Engineer: The target is a DUF1090 family protein from Alteromonas: MNKTTISLFLFLVSTTTLAKDSFTPSDYACAGIEKRIDHINSRMRAGYSTKEGERLKQELRALKKQRDMCKKKGFAV

The starting nanobody, numbered sequentially, is: EVQLLESGGGEVQPGGSLRLSCAASGFPVDLYFMSWYRQAPGKQREWVSTIAISGSTRYAESVKGRFTISRDNAKNTLYLQMSSLRAEDTAVYYCAKLNIPTYSLNERYYSWGQGTLVTVKP

Modelled complex:
């Protein structure tokens, strides 16, 4: 798997020079994850196309994992 | 269906101002990290500014004090107010929606608009 997709651009805007697709919990990153999860669940209950359903499920899986990481570090979600 | 449509680009003199808009559809702008990026010819795409779900804002050092990111949730629109424009600000500006809350700038995690050209005349 290619994990070098963090562009040279990231070096110009962040003090962390290389982040490999990883999620780093913080107040900034974590705030609002629960609302987004709730929104996706509401969308899935309201109906969607097969294509949209796959996207929503992928997003939901990632957000739940990130929520767990946020809670483990003590950040509000 | 997610759509991002940038507008407001154009030609401007050094020291001038422009306001870029990004009309979003298919999702609420206040539930996602929303960003502006830019790409000058022959250069890599460069992060400009982000507004978090909470409304907190962050800026690239090169634009701090000159650019302001904002959103209008009623119009579902993201903005970039640019002032004190310089020749190095010449680029295509892109609106970007972060699909997964990560600090990675991997393009696969973003949905992108088509871009709007800003040209600052020498």
């Amino acid at each position: 798997m290619n994990k070098t997709t963090i562009s040279l651009f990231l070096f110009l805007v962040s003090t962390t020079t290389l982040a490999k697709d990883s999620f780093t919990p913080s107040d900034y990153a974590c705030a609002g994850i629960e609302k987004r999860i709730d929104h996706i669940n509401s969308r899935m209950r309201a109906g969607y196309s097969t294509k949209e359903g796959e996207r929503l499920k992928q997003e939901l899986r990632a957000l739940k994992k990130q929520r767990d990481m946020c809670k483990k570090k003590g950040f509000a979600v | 269906e997610v759509q991002l449509l940038e507008s407001g680009g154009g030609e401007v003199q050094p020291g001038g101002s422009l306001r870029l808009s990004c009309a979003a559809s298919g999702f609420p702008v206040d539930l996602y990290f929303m960003s502006w990026y830019r790409q000058a010819p022959g250069k890599q795409r460069e992060w400009v500014s982000t507004i978090a779900i909470s409304g907190s804002t962050r800026y690239a050092e090169s634009v701090k004090g000159r650019f302001t990111i904002s959103r209008d949730n009623a119009k579902n629109t993201l903005y970039l107010q640019m002032s004190s424009l310089r020749a190095e600000d010449t680029a295509v500006y892109y609106c970007a929606k972060l699909n997964i809350p990560t600090y990675s700038l991997n393009e696969r995690y973003y949905s992108w608009g088509q871009g709007t050209l800003v040209t600052v005349k020498p």

Analyst: All structures and binding outcomes here are predictions from modelled complexes, not measurements.

Engineer: Is Ala52Arg in the binder a favourable swap?

Analyst: No, it is predicted to be highly unfavourable. Ala52 in CDR2 rests against target Tyr28, and with arginine no reliable pose emerges. The long, charged side chain probably cannot fit where a methyl group sits.

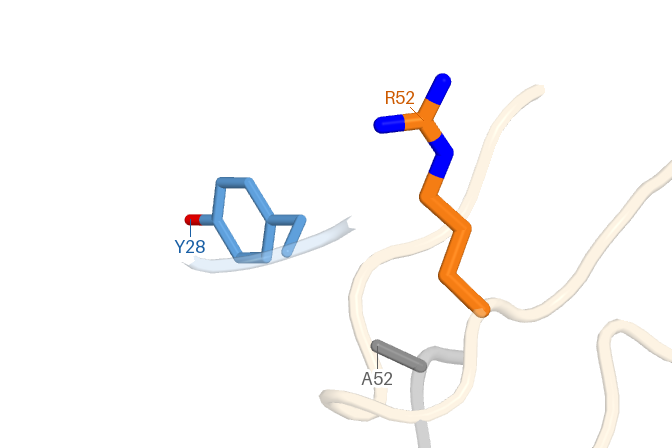
Ala52Arg, with the old side chain gray, the new one orange and target Tyr28 blue. Each close-up shows one of several predicted models, with close polar atoms joined by dashes; only those that persist from model to model count as bonds in the text.

Engineer: Does Thr102Ser/Tyr110Phe leave binding unchanged?

Analyst: Yes, predicted binding is about the same, so the starting design stays. In CDR3, Ser102 leans on target Phe23, which threonine only grazes, while position 110 has no steady contact either way. The pose shifts and binder Asp30 gains a salt bridge to target Lys35, without evident benefit.

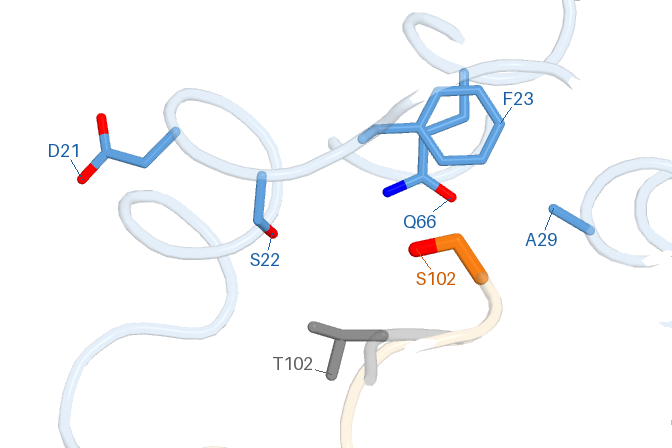
Thr102Ser with target Asp21, Ser22 and Phe23.

Engineer: How is binding affected by Ile53Val/Ser54Gly/Leu98Gln?

Analyst: Positively, in the prediction, and this candidate becomes the running best. In CDR2, Val53 keeps the contact with target Gly32, and position 54 still just brushes target Ala31. The pose shifts, and Gln98 in CDR3 gains a backbone hydrogen bond to target Arg36. Smaller CDR2 residues may let the binder settle better, but no swap is isolated.

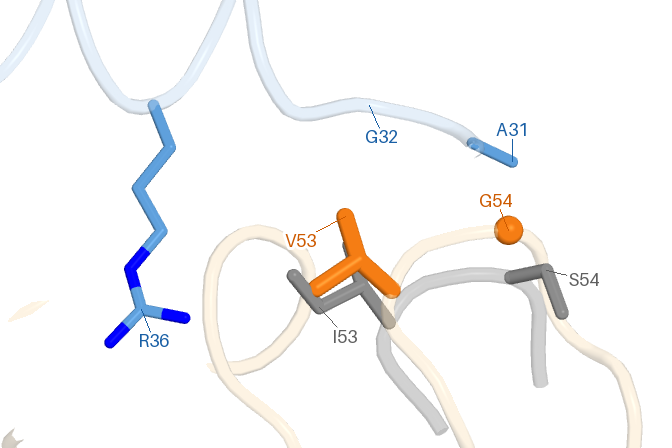
Ile53Val/Ser54Gly with target Ala31, Gly32 and Arg36.

Engineer: Does Tyr32Lys/Thr50Tyr/Ile100Asp improve or worsen binding?

Analyst: It greatly worsens predicted binding, leaving no dependable pose. Tyr32 in CDR1 lies against target Arg36 and Glu59, hydrogen bonding to the latter, and Ile100 in CDR3 meets target Gln58. Both become charged, while position 50 gains a bulky ring near target Tyr28. Any of these could be responsible.

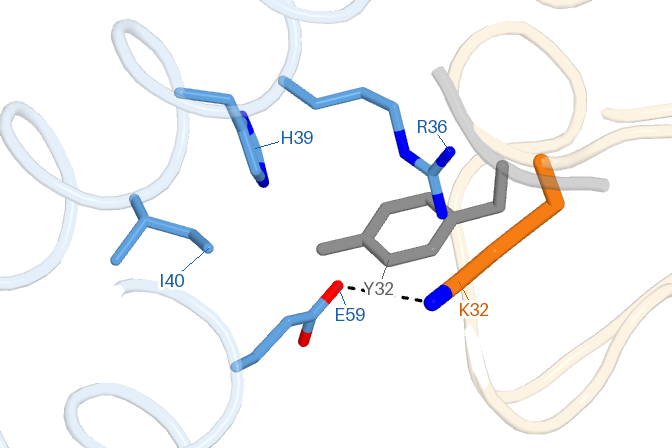
Tyr32Lys with target Arg36, His39, Ile40 and Glu59.

Engineer: Would Tyr32Arg/Tyr109Asp bind more weakly than the running best, or more strongly?

Analyst: More weakly, by prediction. Arg32 forms a salt bridge with target Glu59 but sits near the target's positive Arg36 and Arg55. Asp109 in CDR3 likewise approaches a like charge, target Asp21. Repulsion may outweigh the gains, and in the shifted pose binder Asn99 loses its backbone hydrogen bond to target Arg36.

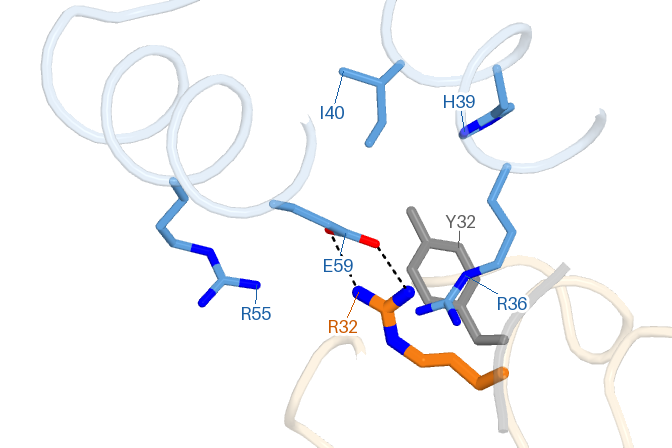
Tyr32Arg with target Arg36, Arg55 and Glu59.

Engineer: Is Leu31Asp/Gly54His worth pursuing?

Analyst: No, it is expected to bind far worse, with no convincing pose. Leu31 in CDR1 nestles against target Lys35 and His39, and aspartate gives up that nonpolar surface. Histidine may also crowd target Ala31, though the two effects cannot be separated.

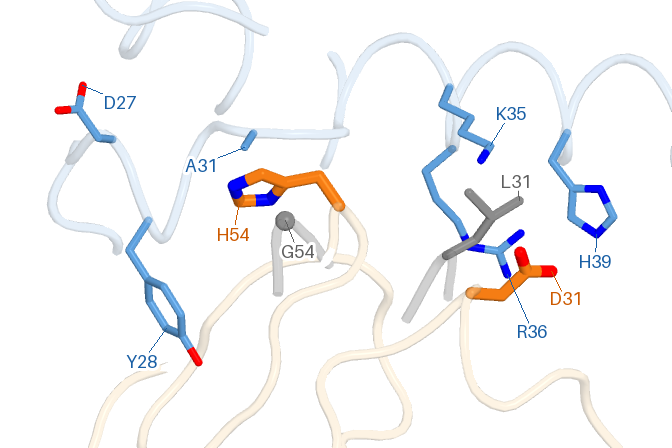
Leu31Asp/Gly54His with target Ala31, Lys35 and His39.

Engineer: Could you say whether Thr50Met is favourable?

Analyst: It is strongly unfavourable in the prediction, and the binder cannot be placed reliably. Thr50 in CDR2 only skims target Tyr28, so lost contact explains little. Since the earlier candidate with tyrosine here also fares badly, space may be tight.

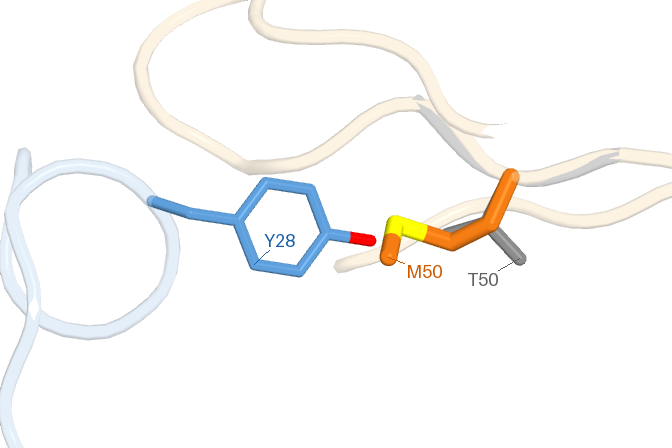
Thr50Met laid onto the earlier pose, with target Tyr28.

Engineer: Does Ala52Ile/Tyr103Arg/Ser104Tyr leave binding unchanged?

Analyst: No, predicted binding drops sharply, with no trustworthy pose. In CDR3, Tyr103 touches target Ser22 before the swap, while Ser104 has no steady partner. Isoleucine at 52 may crowd target Tyr28, as suspected for arginine, but the CDR3 swaps could contribute.

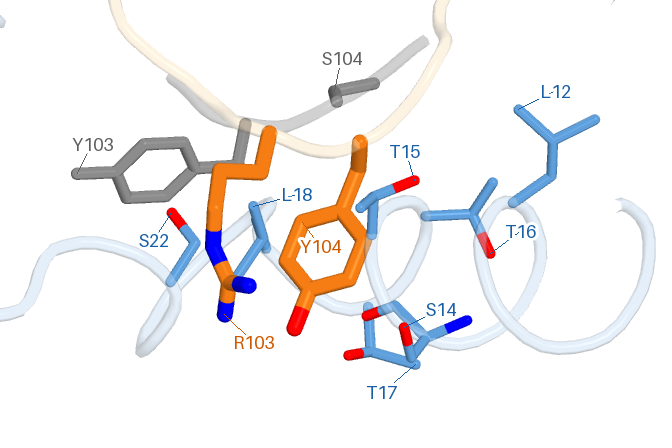
Tyr103Arg/Ser104Tyr laid onto the earlier pose, with target residues including Leu18 and Ser22.

Engineer: How does Pro101Arg/Tyr103Asn affect binding?

Analyst: Positively, as modelled, making this the running best. Pro101 in CDR3 lies against target Leu63 and Gln66. Arg101 keeps the backbone hydrogen bond to Gln66, reaches target Phe23 and Ile33, and bonds to the backbone of target Ala29 and Ala31, despite the target's nearby Arg36. Asn103 trades packing for hydrogen bonds with target Ser22 and Thr24. This polar network in a shifted pose plausibly explains the pair's gain.

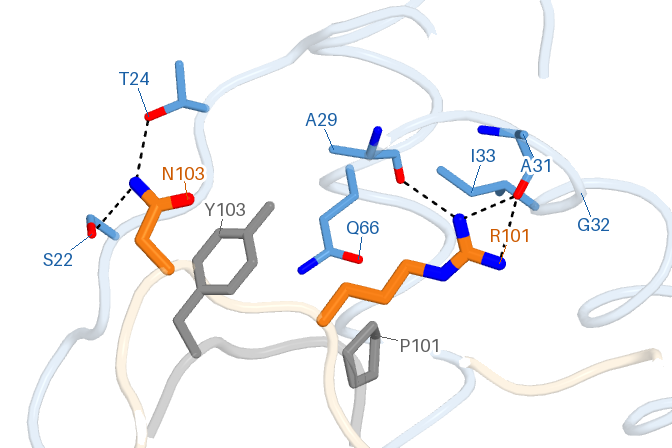
Pro101Arg/Tyr103Asn with target Ser22, Thr24, Ala29, Ala31, Ile33 and Gln66.

Engineer: Can you tell me whether Ile100Asn/Ser104Asn improves or worsens binding?

Analyst: It worsens computed binding. Ile100 spans target Gln58, Glu59 and Ala62, whereas asparagine keeps only Glu59, and binder Arg101 loses its hold on target Phe23, Ala31 and Ile33. Asn104 adds a hydrogen bond to target Asp21, apparently too little to replace the lost packing.

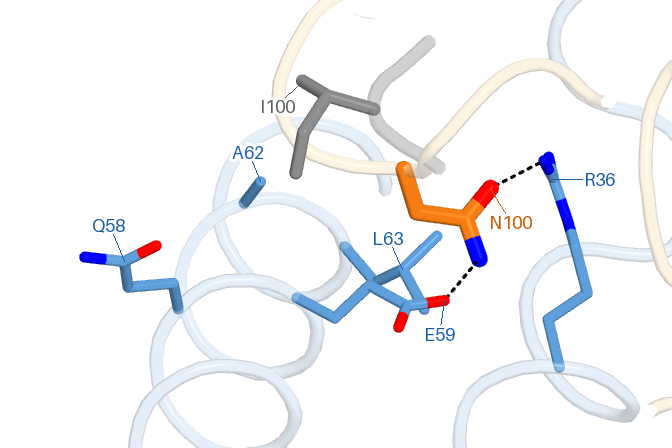
Ile100Asn with target Gln58, Glu59 and Ala62.

Engineer: Would Pro28Ile/Gly54Ala/Ser56Arg be weaker or stronger than the running best?

Analyst: Much weaker, the prediction suggests, with no credible pose. Pro28 in CDR1 sits against target His39, Ser56 in CDR2 against target Tyr28, and Gly54 near target Ala31. Every swap adds bulk, so crowding is plausible, though its location is unclear.

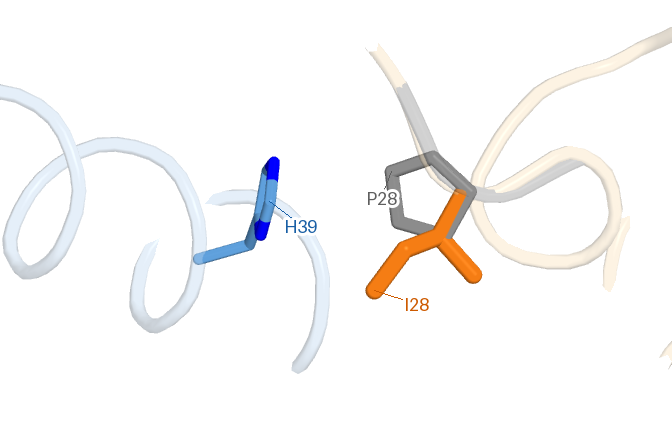
Pro28Ile laid onto the earlier pose, with target His39.

Engineer: Is Tyr32Arg/Arg101Val/Arg108Asp worth pursuing for binding?

Analyst: No, it is predicted to bind worse. Val101 retains only the backbone hydrogen bond to target Gln66, lacking arginine's reach. Reversing the charge at 108 in CDR3 removes a salt bridge with target Asp21. Arg32 again pairs with target Glu59 while lying near the target's positive Arg36. Each may cost something.

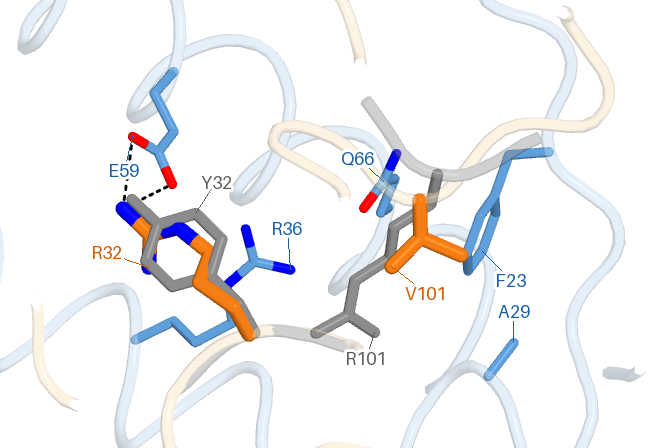
Tyr32Arg/Arg101Val, the old binder laid onto the new pose, with target Phe23, Arg36, Glu59 and Gln66.

Engineer: Is Ser56Gly a favourable change?

Analyst: No, it is modelled as unfavourable. Ser56 presses against target Tyr28, which glycine hardly reaches. Even this small side chain seems to provide useful contact, although glycine could also loosen the loop.

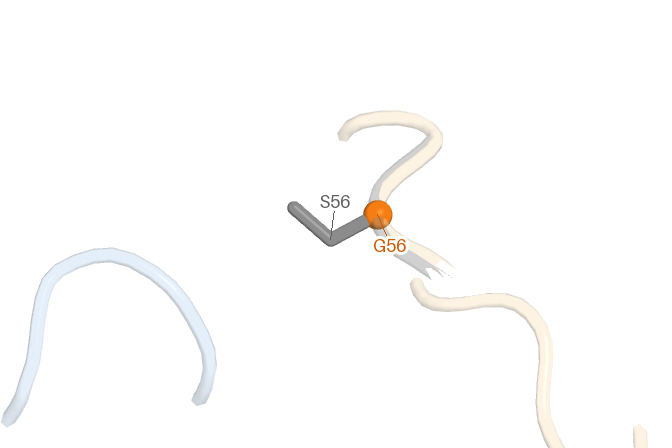
Ser56Gly, the old binder laid onto the new pose, with no target residue close enough to draw.

Engineer: Does binding stay the same with Tyr32Lys/Val53Tyr?

Analyst: No, expected binding falls steeply, and the pose becomes uncertain. Lysine replaces the ring lying against target Arg36 with a like charge, while tyrosine at 53 may be too large beside target Ala31. Either could be the cause.

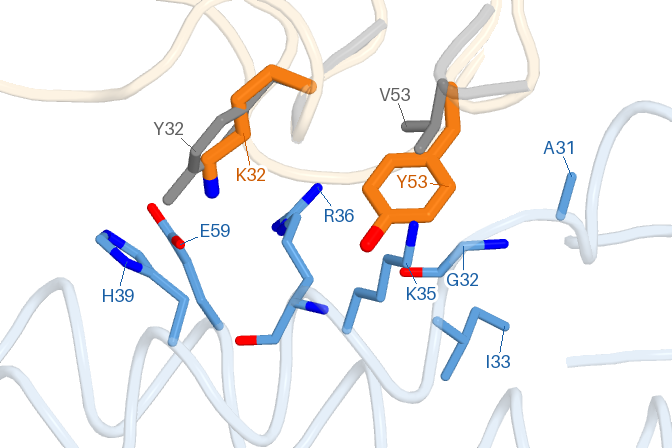
Tyr32Lys/Val53Tyr laid onto the earlier pose, with target Ala31, Arg36 and Glu59.

Engineer: How is binding affected by Gln98Glu?

Analyst: Very positively, by prediction, and it becomes the running best. Gln98 only grazes target Arg36, and Glu98 has no steady target contact, so direct contacts do not explain the gain. The pose shifts: binder Leu31 and Val53 engage target Arg36, and binder Ile100 reaches target Leu63. Binder Tyr32 and Asn99 let go of Arg36, and Tyr32 also loses its bond to target Glu59. A negative charge may suit the target's nearby basic residues at longer range.

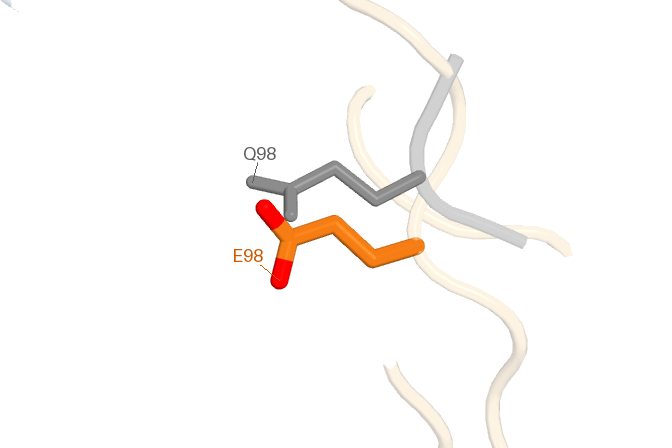
Gln98Glu, with no target residue close enough to draw.

Engineer: Does Pro28Tyr/Ser56Asp/Thr102Lys improve or worsen binding?

Analyst: It worsens predicted binding severely, with no reliable pose. The swaps alter binder Pro28 against target His39, Ser56 against target Tyr28, and Thr102, now against target Gln58 and Glu59. Added bulk or charge could disrupt any of these.

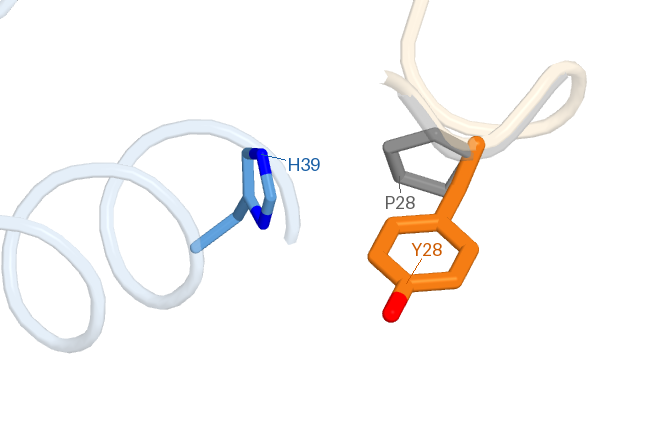
Pro28Tyr laid onto the earlier pose, with target His39.

Engineer: Which design is best overall?

Analyst: The one carrying Ile53Val/Ser54Gly/Leu98Glu/Pro101Arg/Tyr103Asn, which has a confidently modelled interface and is predicted to bind far better than the start: EVQLLESGGGEVQPGGSLRLSCAASGFPVDLYFMSWYRQAPGKQREWVSTIAVGGSTRYAESVKGRFTISRDNAKNTLYLQMSSLRAEDTAVYYCAKENIRTNSLNERYYSWGQGTLVTVKP

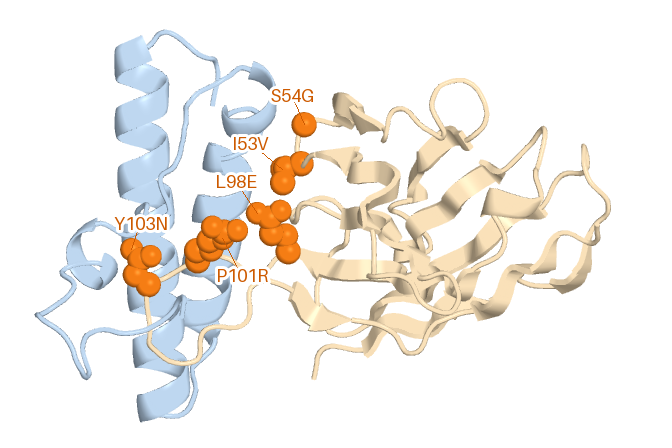
The final complex, with the target pale blue, the binder pale orange and side chains that differ from the start as orange spheres.

Engineer: What does this target want from a binder?

Analyst: The predictions favour surrounding target Tyr28 with binder Phe33, Ala52, Ser56 and Arg58, keeping 52 small and a small side chain at 56. They favour nonpolar packing along the target's helices: binder Pro28 and Leu31 at target His39, Val53 at target Gly32 and Arg36, and Ile100 at target Glu59 and Leu63, with binder Thr102 alongside.

Glutamate at binder position 98 gives the clearest predicted gain from a single swap. Arg101, introduced together with Asn103, supplies a long, positive side chain that ends up in a salt bridge with target Asp21.

The predictions argue against extra bulk at binder positions 50 and 52, and against glycine at 56. Less certainly, because these swaps come in combinations, they disfavour positive charge at 32, polar replacements at 31 and 100, and larger residues at 28, 53, 54 and 56.